The target was a DUF1064 domain-containing protein from Oscillatoriales.

Target sequence: MMINKYHAKGQYYDGHYFGSTLEAKVYHLLKKYDDRLLVHPQLTLVNGKKPWRPITWKPDFYSPVFNQYIEVKGALTTEFKFKMQLINYLNPGMIEDIWFVTRNRSYRWQGIYLMNIDEFQRHLKTQEFKVNRRTSTREKSTL

Starting antibody Fv, numbered sequentially along each chain: VH: QITLKESGPTLVKPTQTLTLTCTFSGFSLDTLIMGVSWIRQPPGKALEWLASINRDDNKFYNPSLKSRLTVTKDTSKNQVVLTMTNMDPVDTATYYCARDKKGNPDYWGQGTLVTVSS VL: DIQMTQSPSSLSTSVGDRVTITCRASQDILKALAWYQQKPGKAPKLLIYDTKYLKSGVASRFSGSGSGTDFTFTISSLQPEDVATYFCQQQLDEPYTFGQGTKLEIK

Folding the sequences together gives this model.
């Protein structure tokens, strides 16, 4: 494959198109834990009224197993920043329902924390443990 | 707006059974990771987790108290009920219910002080 | 049970100072640690979950770090309203257990 001049390389997996290598990596990590993973769901943040279109947000994934949206960002665009500020204004608790993944270094931007891929992988192990304990409680009622 | 409120007796005699009701609003028990927990705090002491219940009626108990605790829910009323048998003066504490999201109590009720004495 | 040990048990410092509280777990809890603030007569308030995630509405001067058994809670610049008792809690496995608390006061 020609890789020169790629800012983001598109890839298909399981009938889904991923606009970047990072997004594809995150898909494969999440699929190990959740075979019902939603890809590119769309949420309406502000309803439209003709002639005005609604304001929407399209996170990269939603995981029913973790009850989490996942947003993969190589760089924080102006549009991303605006939408996060809008989400925080409309429903402050919703930011807690989003995991943010970035490419190189984990960092904080305002009220959000972006995990690099290695940290995200470790984060998923912790979250899996917590979810599995919740689903198997009846088996723990004995010594 | 997420709220929880504990209700029940504030004074219980030794050996009696305590029954507390948590009434909540602003959320429902609609995912496997969403639940309600009971936590107590004796005066001047650390918090102690007692029990949790989730959507699928999975129940979790502190092993040191398991024989004395029962947690149940009524999803249609947004209520969770804690029952604790054979109360003793050492069980005097403020009892809280809390929303338990992903194994973490993130919204708490105001708490109710339960005093156990003759 | 997983025991949680906090240090120090109390701390007195000045407005504007950096505050550091540590929490040690008796066994590996991965990144499953929360920090709570409790003011007298009030319910605990969740500040940080899963080591470093701020609860919505919590000021950015609060932060957390660590993994495994050793965890740190930091207030970057102490404010008067931060006078409280702070607790850690392991979030990994039942029974969920809390540290004994750190009472924070202003000189």
């Amino acid at each position: 494959m020609m890789i020169n001049k790629y800012h983001a390389k598109g890839q298909y997996y399981d009938g889904h198109y991923f606009g970047s290598t990072l997004e594809a990596k995150v898909y494969h990590l999440l699929k190990k834990y959740d075979d019902r993973l939603l890809v590119h769901p769309q949420l309406t943040l502000v309803n439209g009224k003709k002639p005005w279109r609604p304001i929407t947000w399209k996170p990269d994934f939603y995981s029913p197993v973790f009850n989490q949206y996942i947003e993969v960002k190589g760089a924080l665009t102006t549009e991303f920043k605006f939408k996060m500020q809008l989400i925080n204004y409309l429903n402050p608790g919703m930011i807690e329902d989003i995991w943010f993944v970035t490419r190189n270094r984990s960092y904080r931007w305002q009220g959000i924390y972006l995990m690099n891929i290695d940290e995200f992988q470790r984060h998923l192990k912790t979250q899996e443990f917590k979810v599995n304990r919740r689903t198997s409680t009846r088996e723990k009622s004995t010594l | 707006q997420i709220t929880l409120k504990e209700s029940g007796p504030t004074l219980v005699k030794p050996t009696q059974t305590l029954t507390l009701t948590c009434t909540f609003s602003g959320f429902s028990l609609d995912t496997l990771i969403m639940g309600v927990s009971w936590i107590r705090q004796p005066p001047g002491k650390a918090l102690e987790w007692l029990a949790s219940i989730n959507r699928d009626d999975n129940k979790f108990y502190n092993p040191s108290l398991k024989s004395r605790l029962t947690v149940t829910k009524d999803t249609s009323k947004n209520q969770v009920v804690l029952t604790m048998t054979n109360m003793d003066p050492v069980d005097t504490a403020t009892y809280y219910c809390a929303r338990d999201k992903k194994g973490n109590p993130d919204y708490w009720g105001q708490g109710t002080l339960v005093t156990v004495s003759s | 049970d997983i025991q949680m040990t906090q240090s120090p048990s109390s701390l007195s410092t000045s407005v504007g100072d950096r505050v550091t509280i540590t929490c040690r777990a008796s066994q590996d809890i991965l990144k499953a640690l929360a920090w709570y603030q409790q003011k007298p007569g009030k319910a605990p308030k969740l500040l940080i979950y899963d080591t470093k995630y701020l609860k919505s509405g919590v000021a950015s001067r609060f932060s957390g770090s660590g993994s495994g058994t050793d965890f740190t809670f930091t207030i970057s610049s102490l404010q008067p309203e931060d006078v409280a008792t702070y607790f850690c809690q392991q979030q990994l496995d039942e029974p969920y257990t809390f540290g004994q608390g750190t009472k924070l006061e202003i000189k």

All structures and outcomes here are computed predictions, and none was tested experimentally.

The first candidate carried light-chain D50→E. The aspartate had formed a hydrogen bond with target Q127 and a salt bridge with target K130. The verdict: probably a far worse binder than the parent sequence, meaning the best design so far. The variant could not be placed reliably on the target. Glutamate keeps the charge but adds a carbon, so this site likely depended on aspartate's shorter reach.

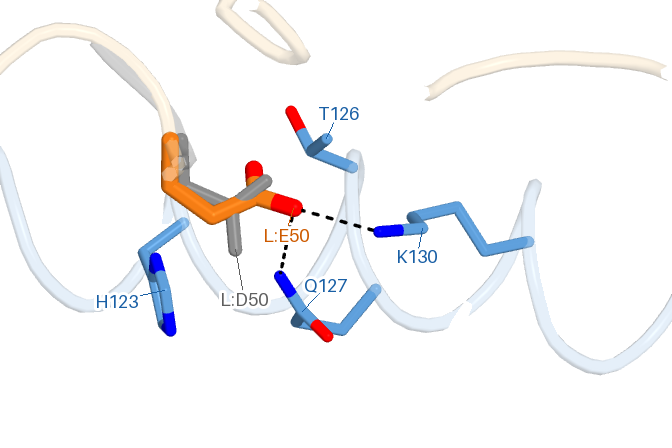
Light-chain D50→E, with the old side chain in gray, the new one in orange, and target H123, T126, Q127 and K130 in blue. Throughout, dashed lines are the polar contacts of just the one model drawn; the discussion ignores those that don't recur across predictions.

Light-chain A32→Q replaced an alanine that only grazed target T126. This variant's binding was predicted to be far weaker than that of the parent sequence. Again, no dependable model of the complex emerged. The alanine's light contact may have concealed a tight space with no room for glutamine.

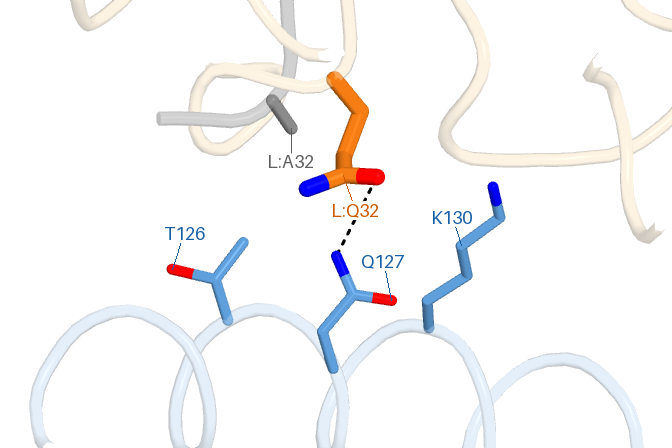
Light-chain A32→Q with target T126, Q127 and K130.

Light-chain Y53→F removed the hydroxyl from a ring resting against target M115 and H123. Predicted affinity stood far above that of the parent sequence, and the substitution was carried forward. Phenylalanine kept both contacts and added target Y113, although light-chain S56 lost its hydrogen bond to the backbone of target P92. This largely nonpolar patch probably suited a side chain with no hydroxyl to pull out of water.

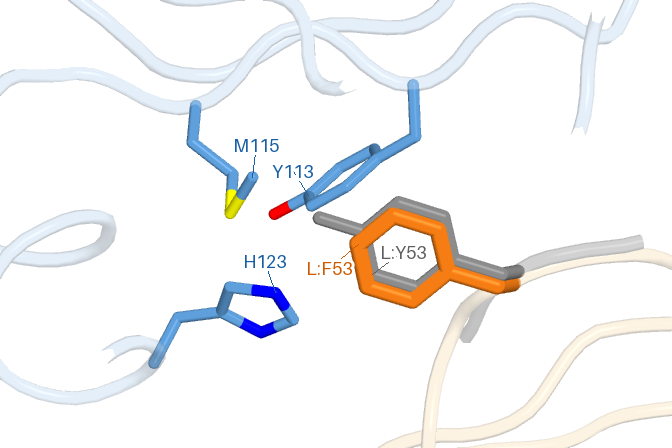
Light-chain Y53→F with target Y113, M115 and H123.

Next came light-chain K52→F. The lysine had lain against target Y113 and hydrogen-bonded to it, formed a salt bridge with target E119, and bonded through its backbone to target R108. The assessment: probably a neutral change, so lysine stayed. Phenylalanine preserved the backbone bond and packed against Y113 and E119, while light-chain K31 picked up a salt bridge to E119. Gains and losses may simply have cancelled.

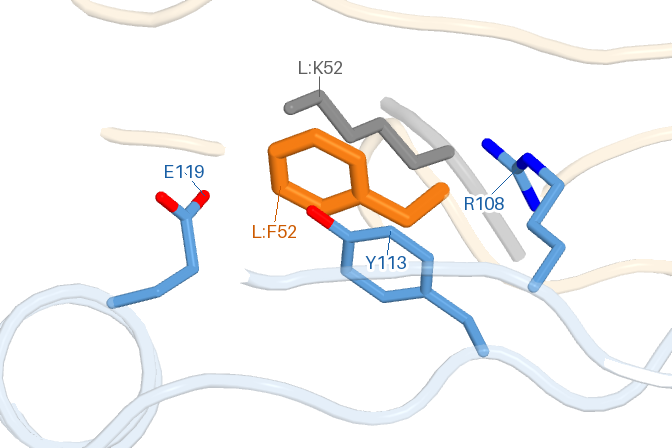
Light-chain K52→F with target R108, Y113 and E119.

Light-chain K31→L changed a lysine that made only glancing contact with target E119 and T126 in the parent sequence. Modelled binding was stronger, and this candidate became the parent. Leucine nestled against target R122, H123 and T126, and its backbone hydrogen-bonded to T126. Elsewhere, heavy-chain K101 gained a salt bridge with target E96, while light-chain F53 lost touch with target Y113. A neutral, hydrophobic side chain probably fitted beside the target's arginine better than another positive charge did.

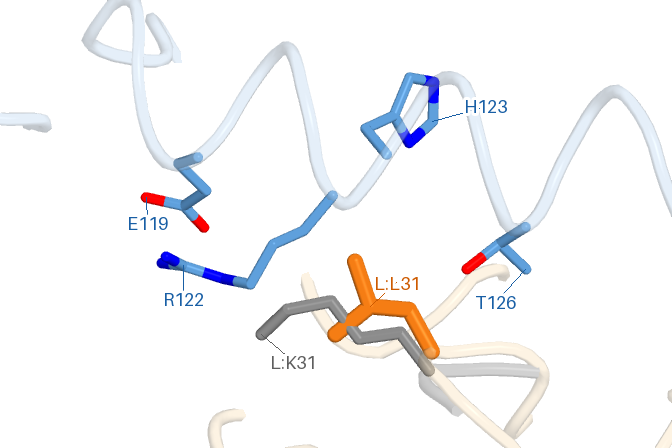
Light-chain K31→L with target E119, R122, H123 and T126.

Light-chain F53→M exchanged the ring lying against target M115 and H123 for a flexible side chain. Computed affinity stood level with that of the parent sequence, which kept phenylalanine. Methionine contacted target Y113 and M115, suggesting that the patch could accept nonpolar side chains without an aromatic ring.

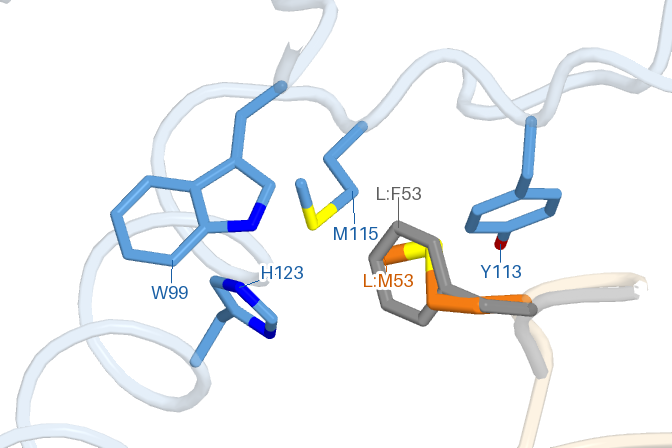
Light-chain F53→M with target W99, Y113, M115 and H123.

Light-chain A32→R replaced the alanine, which now brushed target T126 and K130. The call: probably a far worse binder, and alanine was retained. No reliable binding arrangement was found. Since neutral glutamine had fared similarly, size seemed a likelier cause than charge alone.

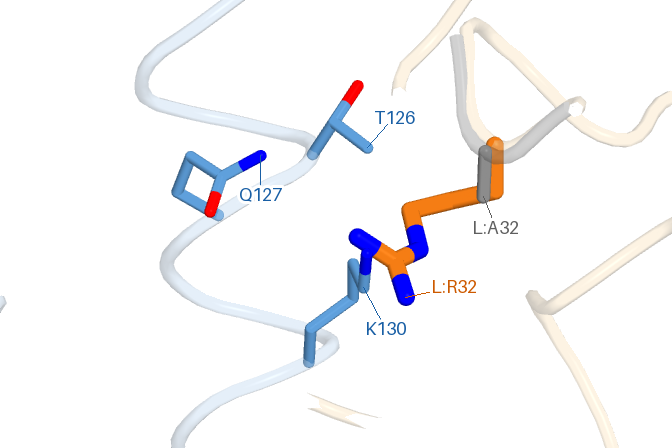
Light-chain A32→R, laid onto the parent's pose, with target T126, Q127 and K130.

Light-chain D93→S altered an aspartate that formed a salt bridge with target R133. This variant's predicted binding was on par with that of the parent sequence, and it was set aside. Serine scarcely reached R133, while light-chain L30 and F53 gained contacts with target F129 and Y113, respectively. Either the bridge contributed little or the added packing compensated.

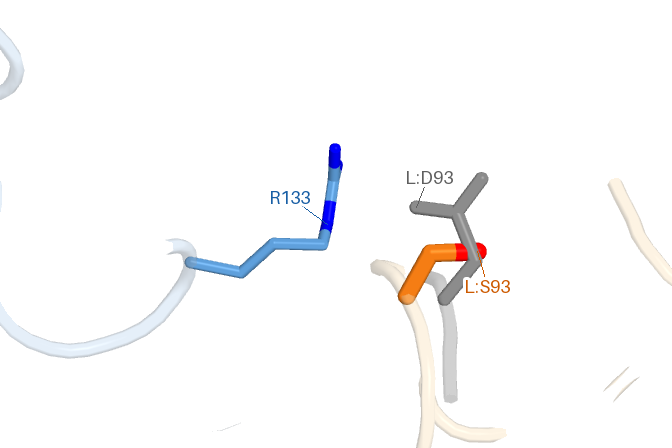
Light-chain D93→S with target R133.

Light-chain K52→F was then tried in the parent carrying light-chain L31. Here the lysine touched target Y113, packed and paired with target E119, and made its backbone bond to target R108. Predicted affinity stood above that of the parent sequence, and the substitution was kept. Phenylalanine again held the backbone bond and lay against Y113 and E119. Light-chain D28 gained a salt bridge with target R122, light-chain F53 regained Y113, and heavy-chain F60 met target R133.

The ring's own contacts matched those in its earlier, neutral appearance, so they did not explain the difference. The two parents differed only by light-chain K31→L, which perhaps let the surrounding loops settle more favorably around the ring.

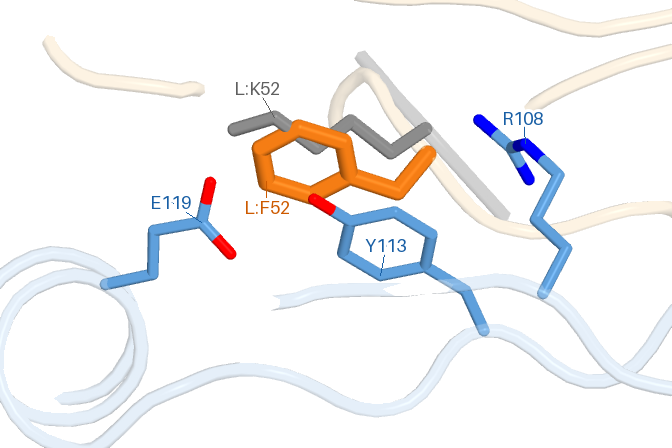
Light-chain K52→F alongside target R108, Y113 and E119.

Light-chain F53→I put a branched side chain where the ring had contacted target Y113, M115 and H123. The verdict: probably a neutral change, leaving the parent sequence as it was. Isoleucine only skimmed target W99 and H123, and salt bridges from heavy-chain K101 to target E96 and from light-chain E94 to target R133 disappeared. Neighbors may have compensated, as light-chain F52 reached M115 and light-chain Y49 hydrogen-bonded to E96.

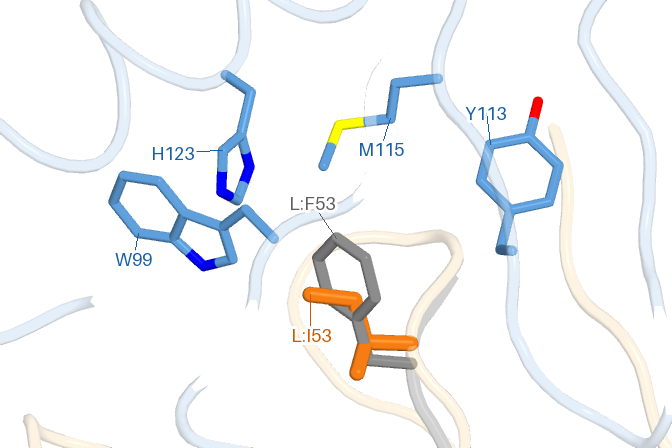
Light-chain F53→I with target W99, Y113, M115 and H123.

Heavy-chain L32→K changed a leucine that had no consistent target contact in the parent sequence. Binding was predicted to be about the same, so leucine stayed. Lysine hydrogen-bonded to the backbone of target P64, a gain possibly offset by the loss of the bridge between light-chain E94 and target R133.

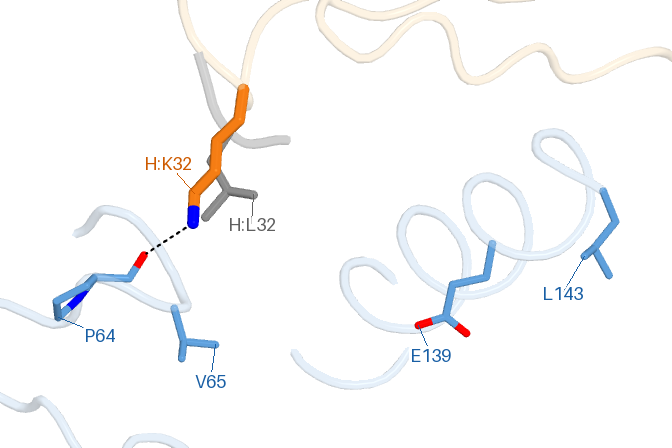
Heavy-chain L32→K with target P64, V65, E139 and L143.

Heavy-chain L32→I swapped the same unengaged leucine for its isomer. Modelled affinity stood level with that of the parent sequence, and the substitution was not adopted. Isoleucine grazed target R134 and T135, while light-chain L30 gained target F129 and light-chain E94 again lost its bridge. This heavy-chain position appeared to be peripheral.

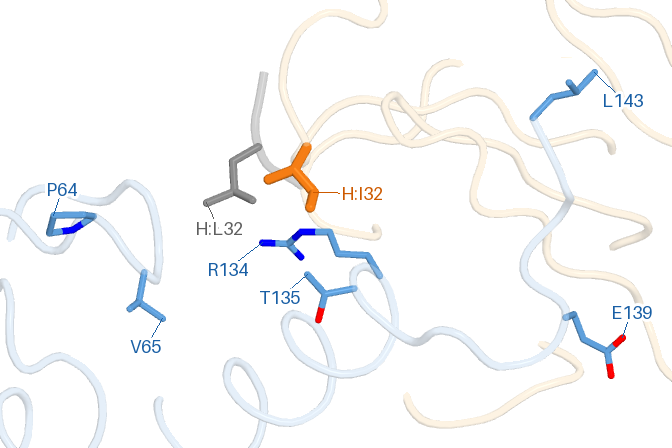
Heavy-chain L32→I with target residues including P64, V65, R134 and T135.

Heavy-chain D100→Y replaced an aspartate that had paired with target R134 in the starting design but no longer held a steady contact. The assessment: probably neutral, and aspartate remained. Tyrosine made only faint contact with R134, likely too little to matter. Nearby, heavy-chain K102 traded a hydrogen bond to the backbone of target F66 for a salt bridge with target D97, and heavy-chain K101 lost its bridge to target E96.

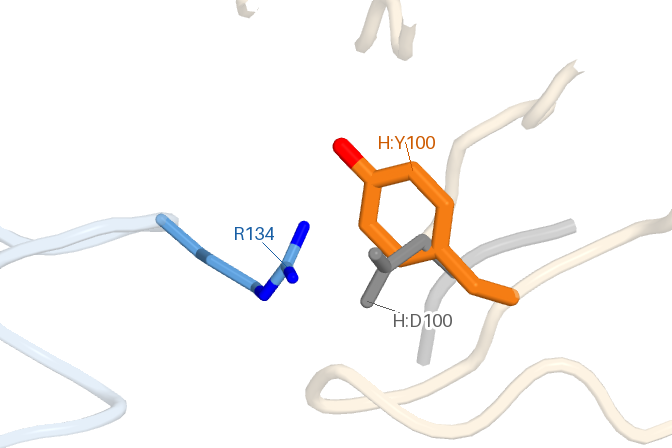
Heavy-chain D100→Y with target R134.

Heavy-chain F60→Y added a hydroxyl to a ring leaning on target R133. This variant's computed binding was on par with that of the parent sequence, which was retained. Tyrosine hydrogen-bonded to the backbone of target R133 and R134, while light-chain E94 lost its bridge to R133. The new bonds may merely have replaced bonds to water.

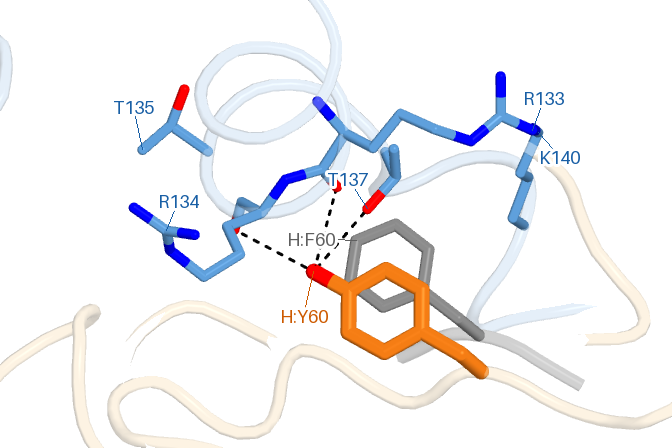
Heavy-chain F60→Y with target R133, R134, T135, T137 and K140.

Heavy-chain G103→Q gave a side chain to a glycine that had hardly touched target R134. Predicted affinity stood level with that of the parent sequence, so glycine stayed. Glutamine packed against R134 and hydrogen-bonded to it, and heavy-chain L32 and light-chain Y96 gained contacts nearby. Light-chain D93, however, lost its salt bridge with target R133, suggesting a roughly even exchange.

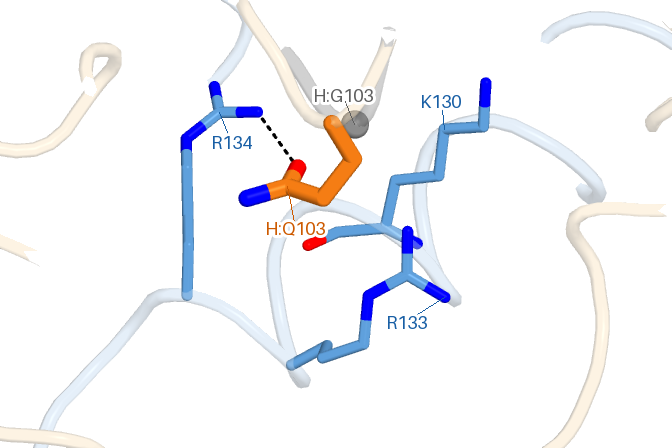
Heavy-chain G103→Q with target K130, R133 and R134.

The best design overall combined light-chain K31→L, K52→F and Y53→F. It had a confidently modelled interface and was predicted to bind far better than the starting antibody.

Final sequence: VH: QITLKESGPTLVKPTQTLTLTCTFSGFSLDTLIMGVSWIRQPPGKALEWLASINRDDNKFYNPSLKSRLTVTKDTSKNQVVLTMTNMDPVDTATYYCARDKKGNPDYWGQGTLVTVSS VL: DIQMTQSPSSLSTSVGDRVTITCRASQDILLALAWYQQKPGKAPKLLIYDTFFLKSGVASRFSGSGSGTDFTFTISSLQPEDVATYFCQQQLDEPYTFGQGTKLEIK

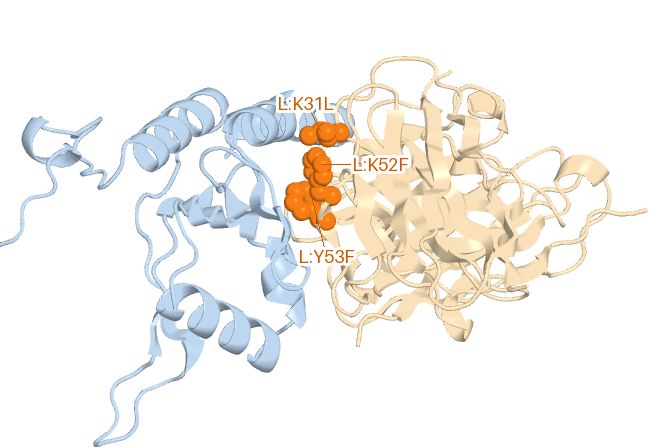
The whole final complex, with the target in pale blue, the binder in pale orange, and the side chains that differ from the start as orange spheres.

Against this target, the predictions favored nonpolar light-chain packing on the surface formed by target Y113, M115, E119, R122, H123 and T126. That meant leucine at light-chain position 31, phenylalanine at 52 once that leucine was present, and phenylalanine rather than tyrosine at 53, where methionine and isoleucine did about as well as phenylalanine. They also favored keeping light-chain D50 to engage target Q127 and K130, and keeping light-chain A32 small. The substitutions to avoid were glutamate at 50 and glutamine or arginine at 32.

Heavy-chain K101 and light-chain K55 supplied positive partners for the target's acidic E96 and D97 patch, though neither was varied. Changes at light-chain position 93 and heavy-chain positions 32, 60, 100 and 103, mostly around target R133 and R134, made little predicted difference even when they added hydrogen bonds.